Variants of a minibinder against a Paracoccaceae PC4 domain protein

The target is the transcriptional coactivator p15 (PC4) C-terminal domain-containing protein from Paracoccaceae.

Target sequence: MIELGTIRKNAREEIRFTVETFKGVELVNARVWYLHASGEYRPGRQGIAFRLELLGEVLEALGKARKAVLQ

Starting binder sequence: SKKSKKKIKKIKKRIRKLLDKYLDKIYKLVKAGDYGKKLRKAVGTYFALLLIAQLFFSFEEFSKVKKKFLKRNSKNLGIYFDVDETGELEAPKQ

In silico complex, binder last:
Amino acid sequence: MIELGTIRKNAREEIRFTVETFKGVELVNARVWYLHASGEYRPGRQGIAFRLELLGEVLEALGKARKAVLQ
Amino acid sequence: SKKSKKKIKKIKKRIRKLLDKYLDKIYKLVKAGDYGKKLRKAVGTYFALLLIAQLFFSFEEFSKVKKKFLKRNSKNLGIYFDVDETGELEAPKQ
Repeated sequence: MIELGTIRKNAREEIRFTVETFKGVELVNARVWYLHASGEYRPGRQGIAFRLELLGEVLEALGKARKAVLQ
Repeated sequence: SKKSKKKIKKIKKRIRKLLDKYLDKIYKLVKAGDYGKKLRKAVGTYFALLLIAQLFFSFEEFSKVKKKFLKRNSKNLGIYFDVDETGELEAPKQ
């Protein structure tokens, strides 16, 4: 497992990015982690992943999608 | 603030519109048997929109998007959801 980074979703949730192997497939995984009552973050049920080979397409598309969404 | 809430609502509406657009594009390409570069780009764009949606949507809202994709596309086309929706991907225990 490779840890890529974490971004803030809101006061109590963050999205963690990893590279993981699942059933022989390398995936970029983006999973929501939530702040538990213990004060620790735990993995939530919201998550998506895509084949690592798609990363270039996703990165290129993110630049365009950001403009179309955030204007 | 009220301005921020209104802006976020507009962003979410745009995300839903774009998600529906690219879901339809993926569906049409698959139906036509066009599994080349056009499909790869459409899937990449759809996933980029899902990543952006993760930032703004609640679990319930995001779950509806996942259900719509799965209903229309029985094969996961290189996109994986959590075990609740896809059954194929399970996050390693953390």

Every structure and every effect on binding described here is predicted by computer, and none is measured.

With the binder edit E88→D, the predicted hold on the target is essentially unchanged. In the starting design, which serves as the parent sequence, loop residue E88 only grazes target F22. The shorter aspartate keeps the charge but makes no lasting contact, while binder Q54 settles against target A30. There is probably little to lose by shortening this side chain, and the edit is not kept.

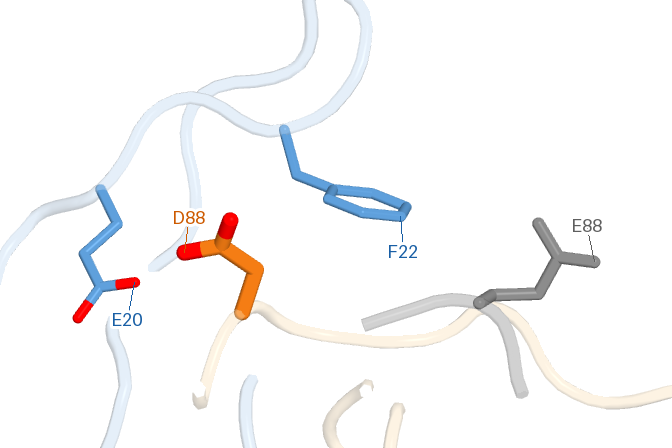
E88→D near target E20 and F22, with the old binder laid onto the new pose, the old side chain gray, the new one orange and target residues blue. These views use one predicted model apiece and draw its polar contacts as dashes; the text goes by what most predictions agree on, which may be fewer bonds.

L89→F appears to have no real effect on predicted binding. The binder's loop leucine lies against target F22, L27 and A49, whereas phenylalanine merely brushes target R31. Binder A91 now meets target F22 and binder L18 meets target A68, which may make up for the lost hydrophobic contact. The parent sequence keeps L89.

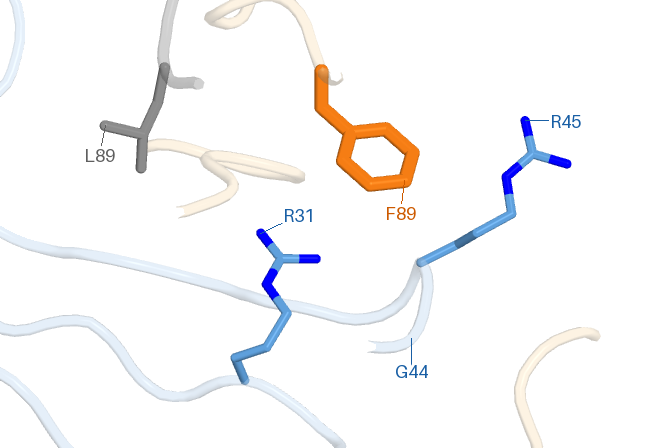
L89→F with target R31, G44 and R45, the old binder superposed on the new pose.

Judged against the parent sequence, K7→R confers no appreciable change in modelled binding. K7, in the binder's first helix, has no stable partner, while arginine reaches the backbone of target L70 with a hydrogen bond. Binder L89 meanwhile loses touch with target F22. The new bond seems to bring no net benefit, and K7 stays.

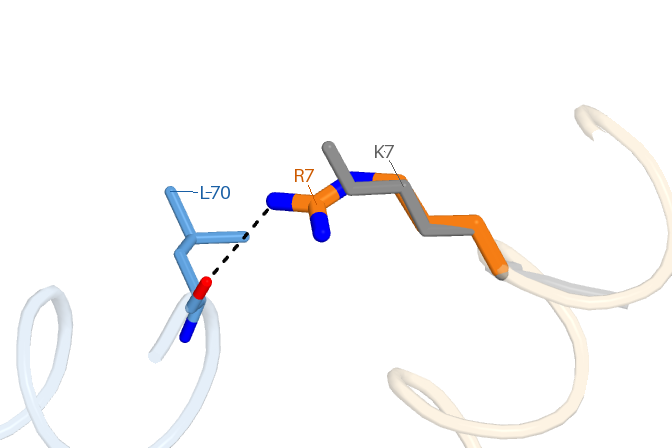
K7→R beside target L70.

Scoring of S58→L against the target places its predicted binding far below that of the parent sequence. S58 sits in the loop after the binder's second helix, in faint contact with target Q46. The mutant cannot be placed reliably on the target, so its contacts offer no explanation. The loop may need a small polar residue here, and serine is retained.

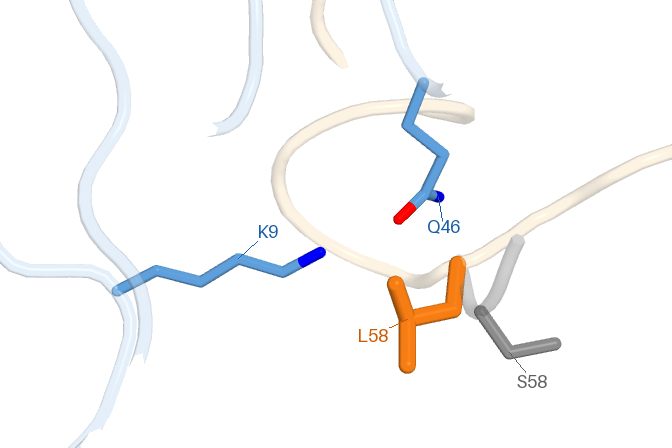
S58→L with target K9 and Q46.

With F57→E, the computed hold of the binder on the target loosens greatly. F57, in the same binder loop, hydrogen bonds through its backbone to target K9, but glutamate keeps no regular contact. The first helix suffers too, as binder I11 parts from target L70 and binder R14 from target V69. Such distant losses suggest that the ring helps seat the binder as a whole. The edit is dropped.

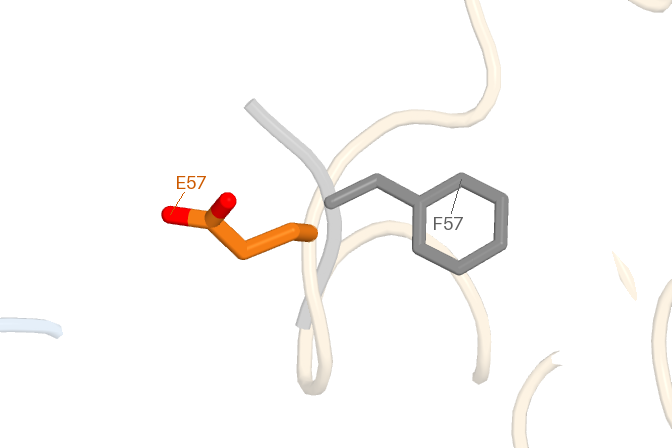
F57→E, with no target residue close enough to be drawn.

F57→S appears to impair predicted binding severely. Serine only skims target K9, without the backbone hydrogen bond. Binder R14 also loses its bond to the backbone of target V69, and binder I52 comes away from target A65. Since a neutral replacement also fares badly, the missing phenyl ring is a likelier cause than glutamate's charge. F57 stays.

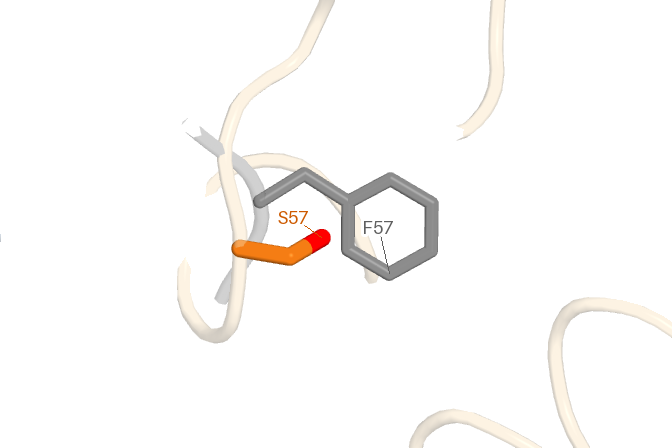
F57→S, with no target residue within drawing range.

Judged against the parent sequence, F47→W confers greatly diminished binding in the model. From the binder's second helix, F47 rests on target F50 and V58. Tryptophan keeps these and adds target A30 and I48, while the hydrogen bond from binder R14 moves from the backbone of target V69 to that of A68. The larger ring plausibly crowds this hydrophobic site and shifts the binder, despite touching more of the target. It is not kept.

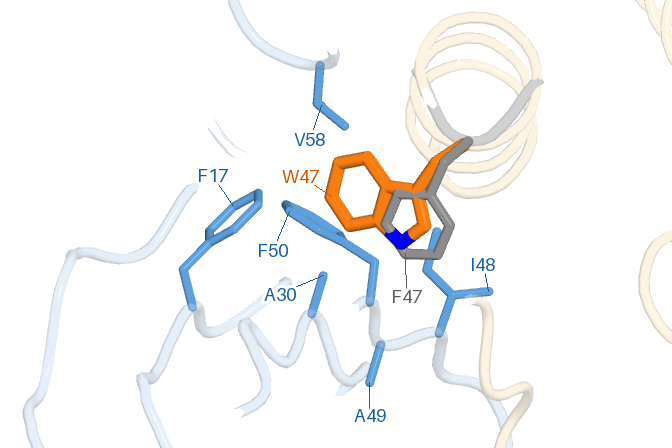
F47→W among target F17, A30, I48, A49, F50 and V58.

Scoring of G44→A places it above the parent sequence in predicted binding. G44, in the binder's second helix, has only marginal contact with target E57, V58 and A61. Alanine sits firmly against E57 and V58, and binder Q54 gains contact with target A30. The methyl group probably fills a small gap, and alanine also favors a helix more than glycine does. This mutant becomes the parent sequence.

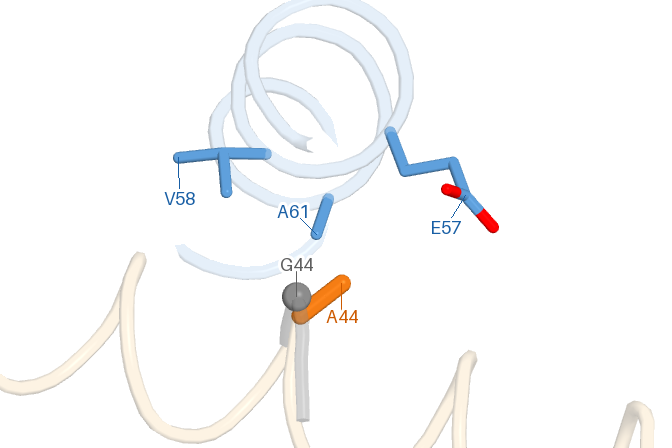
G44→A facing target E57, V58 and A61.

With E88→S, the expected hold on the target stays about the same. Neither side chain engages the target consistently from this binder loop, and a lost contact between binder F47 and target I48 has no evident cost. The negative charge seems dispensable in this background, but removing it gains nothing, so E88 remains.

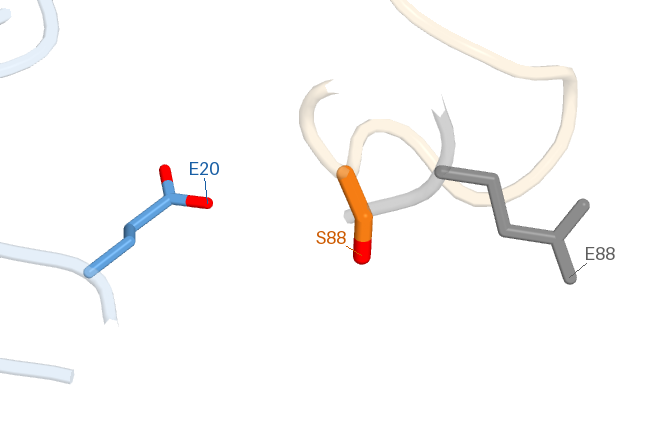
E88→S near target E20, the old binder laid onto the new pose.

D82→Y appears to improve predicted binding to the target. D82, on the binder's strand, hardly reaches target R31 and R45. Tyrosine hydrogen bonds to target N29, lies against R31, G47 and I48, and pairs backbone to backbone with G47. The backbones of binder D84 and E85 now bond to target R31. Binder Q54 trades its packing against target A30 for a hydrogen bond to target Q46, which binder F59 leaves. A flat ring with a polar tip seems to suit this partly polar surface and to extend the strand pairing. The edit joins G44→A in the parent sequence.

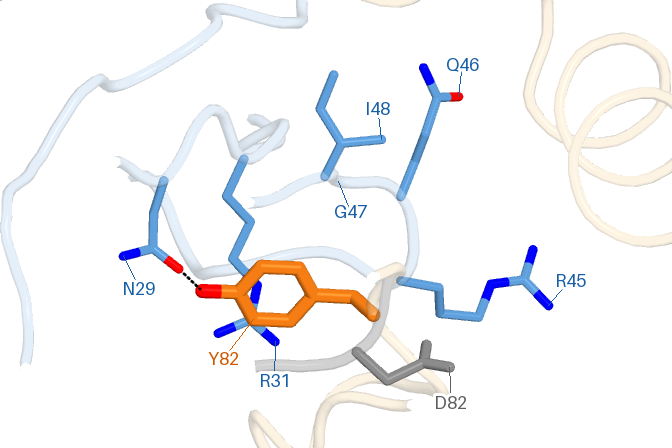
D82→Y with target N29, R31, R45, Q46, G47 and I48.

Judged against this new parent sequence, D84→L confers diminished predicted binding. The binder loop loses the backbone hydrogen bonds from D84 and E85 to target R31, and leucine only glances off target A49. Binder F59 regains target Q46, but binder Y80 no longer rests against target A49, and binder R14 loses its bond to target Q71. Aspartate may support the loop shape that presents the backbone to the target, and it is retained.

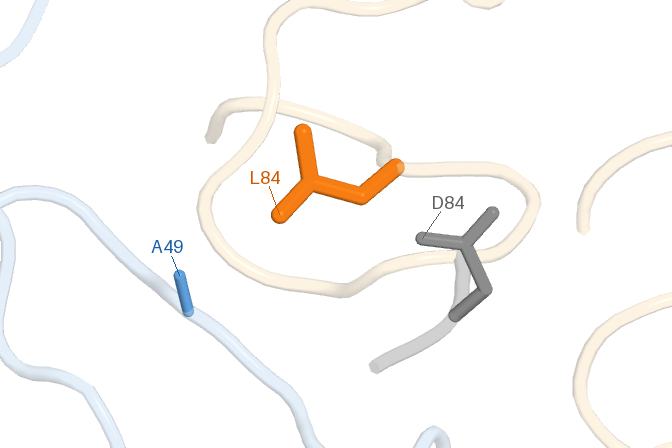
D84→L near target A49, the old binder superposed on the new pose.

Scoring of E88→L puts its computed binding below that of the parent sequence. Binder E88 now lightly touches target F22 and K23, whereas leucine finds no partner. Binder F59 recovers target Q46, but binder R14, L51 and Q54 lose interactions with target Q71, L62 and Q46, respectively. Given that aspartate and serine are tolerated in earlier backgrounds, this loop position probably prefers a polar residue. The edit is set aside.

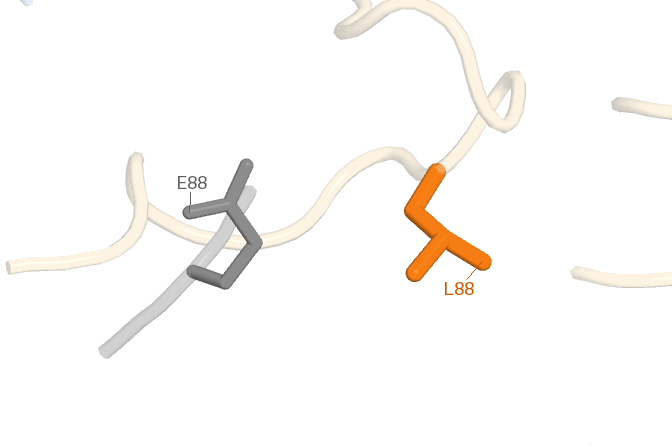
E88→L, the old binder laid onto the new pose, with no target residue near enough to draw.

With I11→V, the modelled hold of the binder is practically unchanged. Both side chains reach from the first helix to target L70, although binder R14 loses its hydrogen bond to the backbone of target Q71. The smaller branched side chain seems sufficient but offers no advantage, and I11 stays.

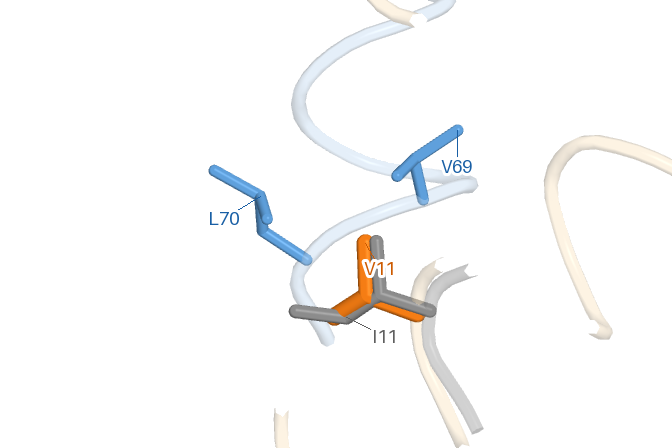
I11→V beside target V69 and L70.

F57→N appears to weaken predicted binding sharply. Where phenylalanine offers a backbone hydrogen bond to target K9, asparagine both bonds to K9 and leans against it. Elsewhere, binder L51 loses target L62, and binder E85 loses a salt bridge to target R45. Contact with the lysine is apparently not enough, which again suggests a structural role for the ring. The parent sequence keeps F57.

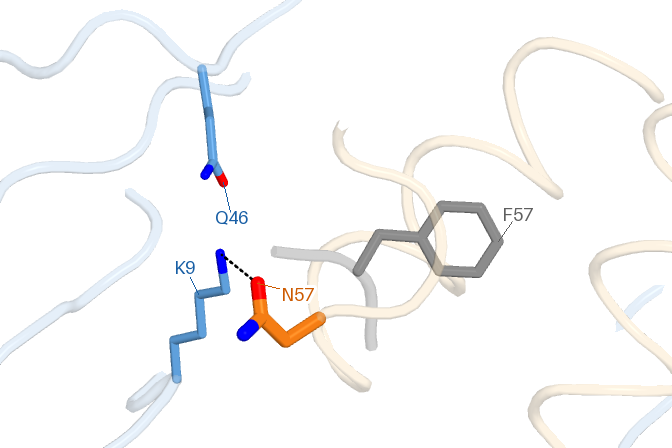
F57→N with target K9 and Q46.

Judged against the parent sequence, L51→K confers far weaker expected binding. L51, in the binder's second helix, nestles against target I48 and L62. The lysine mutant has no dependable bound arrangement from which to read contacts. The likely cost is that of burying a charge among hydrophobic side chains, and the edit is discarded.

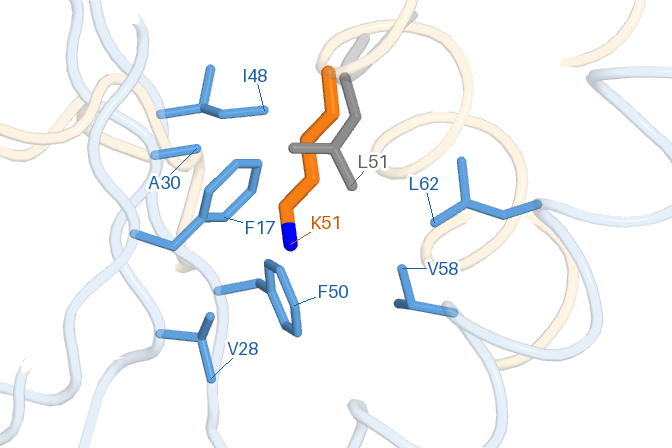
L51→K laid onto the earlier design's pose, among target F17, V28, A30, I48, F50, V58 and L62.

Scoring of S58→E ranks it far below the parent sequence for predicted binding. Serine's light touch on target Q46 gives way to a complex too uncertain to interpret. Leucine and glutamate differ in chemistry but are both larger than serine, so size may matter, or the serine hydroxyl may help start the binder's third helix. S58 is kept.

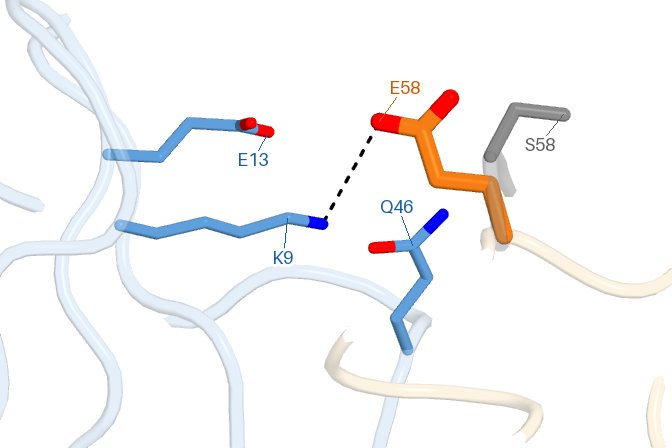
S58→E with target K9, E13 and Q46.

With G87→I, the predicted hold on the target loosens. Isoleucine makes fuller contact with target R31 than the binder's loop glycine does, but binder E85 loses its salt bridge to target R45 and binder L89 leaves target A49. A branched residue probably restricts a loop that relies on the backbone freedom of glycine. G87 remains.

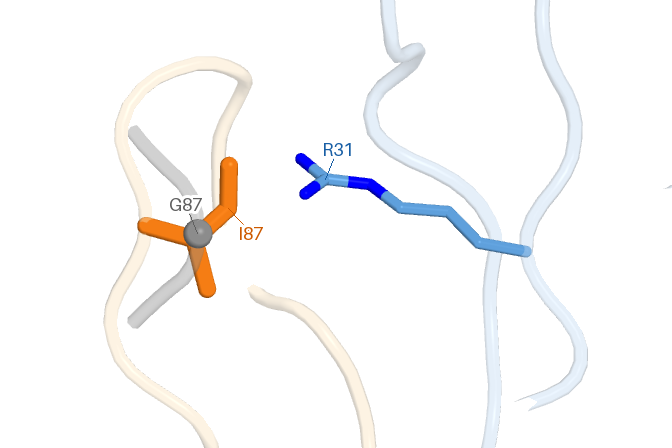
G87→I beside target R31.

F47→I appears to improve computed binding. Isoleucine meets target F50 and V58 just as phenylalanine does, so the contacts alone do not explain the gain. Taken with the tryptophan mutant, the result suggests that a more compact hydrophobic side chain lets the binder's second helix fit better. The edit enters the parent sequence.

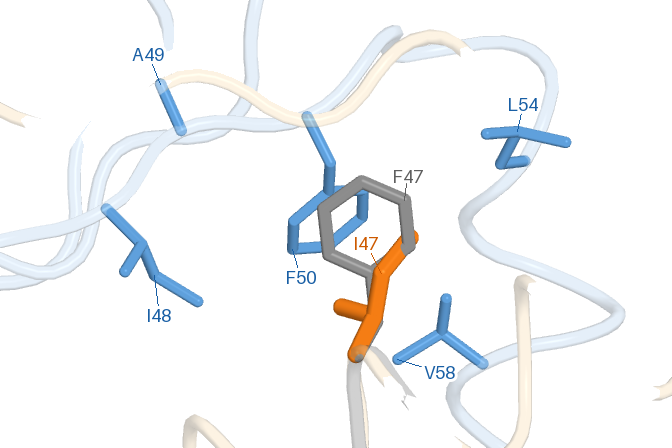
F47→I among target I48, A49, F50, L54 and V58.

Judged against that parent sequence, K7→Q confers no clear change in predicted binding. Neither lysine nor glutamine holds a contact with the target. As with arginine, binder position 7 seems to contribute little, and the edit is not carried forward.

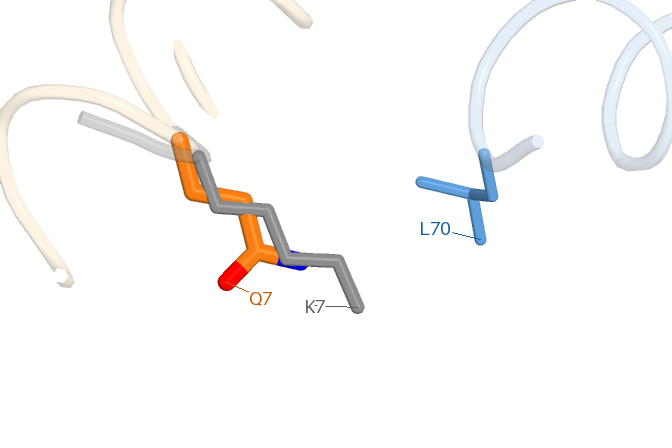
K7→Q near target L70.

The best design in the series carries G44→A/F47→I/D82→Y. It ranks far above the starting design in predicted binding, and its interface is modelled with confidence.

Final binder sequence: SKKSKKKIKKIKKRIRKLLDKYLDKIYKLVKAGDYGKKLRKAVATYIALLLIAQLFFSFEEFSKVKKKFLKRNSKNLGIYFYVDETGELEAPKQ

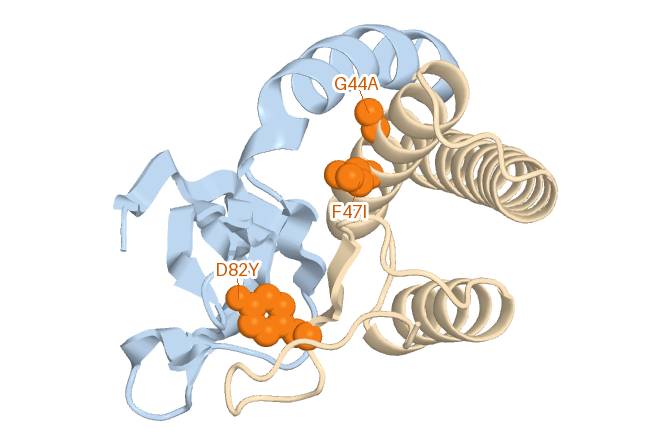
The whole final complex, with the target pale blue, the binder pale orange and the side chains that differ from the start as orange spheres.

The predictions favor a binder whose second helix presents a closely fitted hydrophobic face to target I48, F50, V58, A61, L62 and A65. On that helix, alanine is preferred to glycine at 44, isoleucine to either aromatic residue tried at 47, and leucine to lysine at 51. Binder A48, L49, L50 and I52 complete the face, and L55 extends it to target I7 and I15. Polar contacts flank it, with binder R40 forming a salt bridge to target E57 and binder Q54 bonding to target K9, A30 and Q46, though neither position is varied here.

The predictions also favor pairing with the target's strand, through the backbones of binder G78, Y80 and Y82 and target R51, A49 and G47. Tyrosine at binder position 82 adds side-chain contact with target N29 and R31. In the loop that follows, binder D84 and E85 bond to target R31, binder E88 forms a salt bridge with target K23, and binder L89 covers target F22 and A49. The first helix meets target V69 and L70 and is more forgiving where tested, accepting isoleucine or valine at 11 and lysine, arginine or glutamine at 7.

Several binder loop residues matter more to predicted binding than their contacts suggest: phenylalanine at 57 and serine at 58 most of all, then aspartate at 84, glycine at 87 and a polar residue at 88. The predictions argue against a charge or an oversized ring in the hydrophobic face, polar replacements for binder F57, larger residues at 58, and bulky aliphatic side chains at 84, 87 or 88.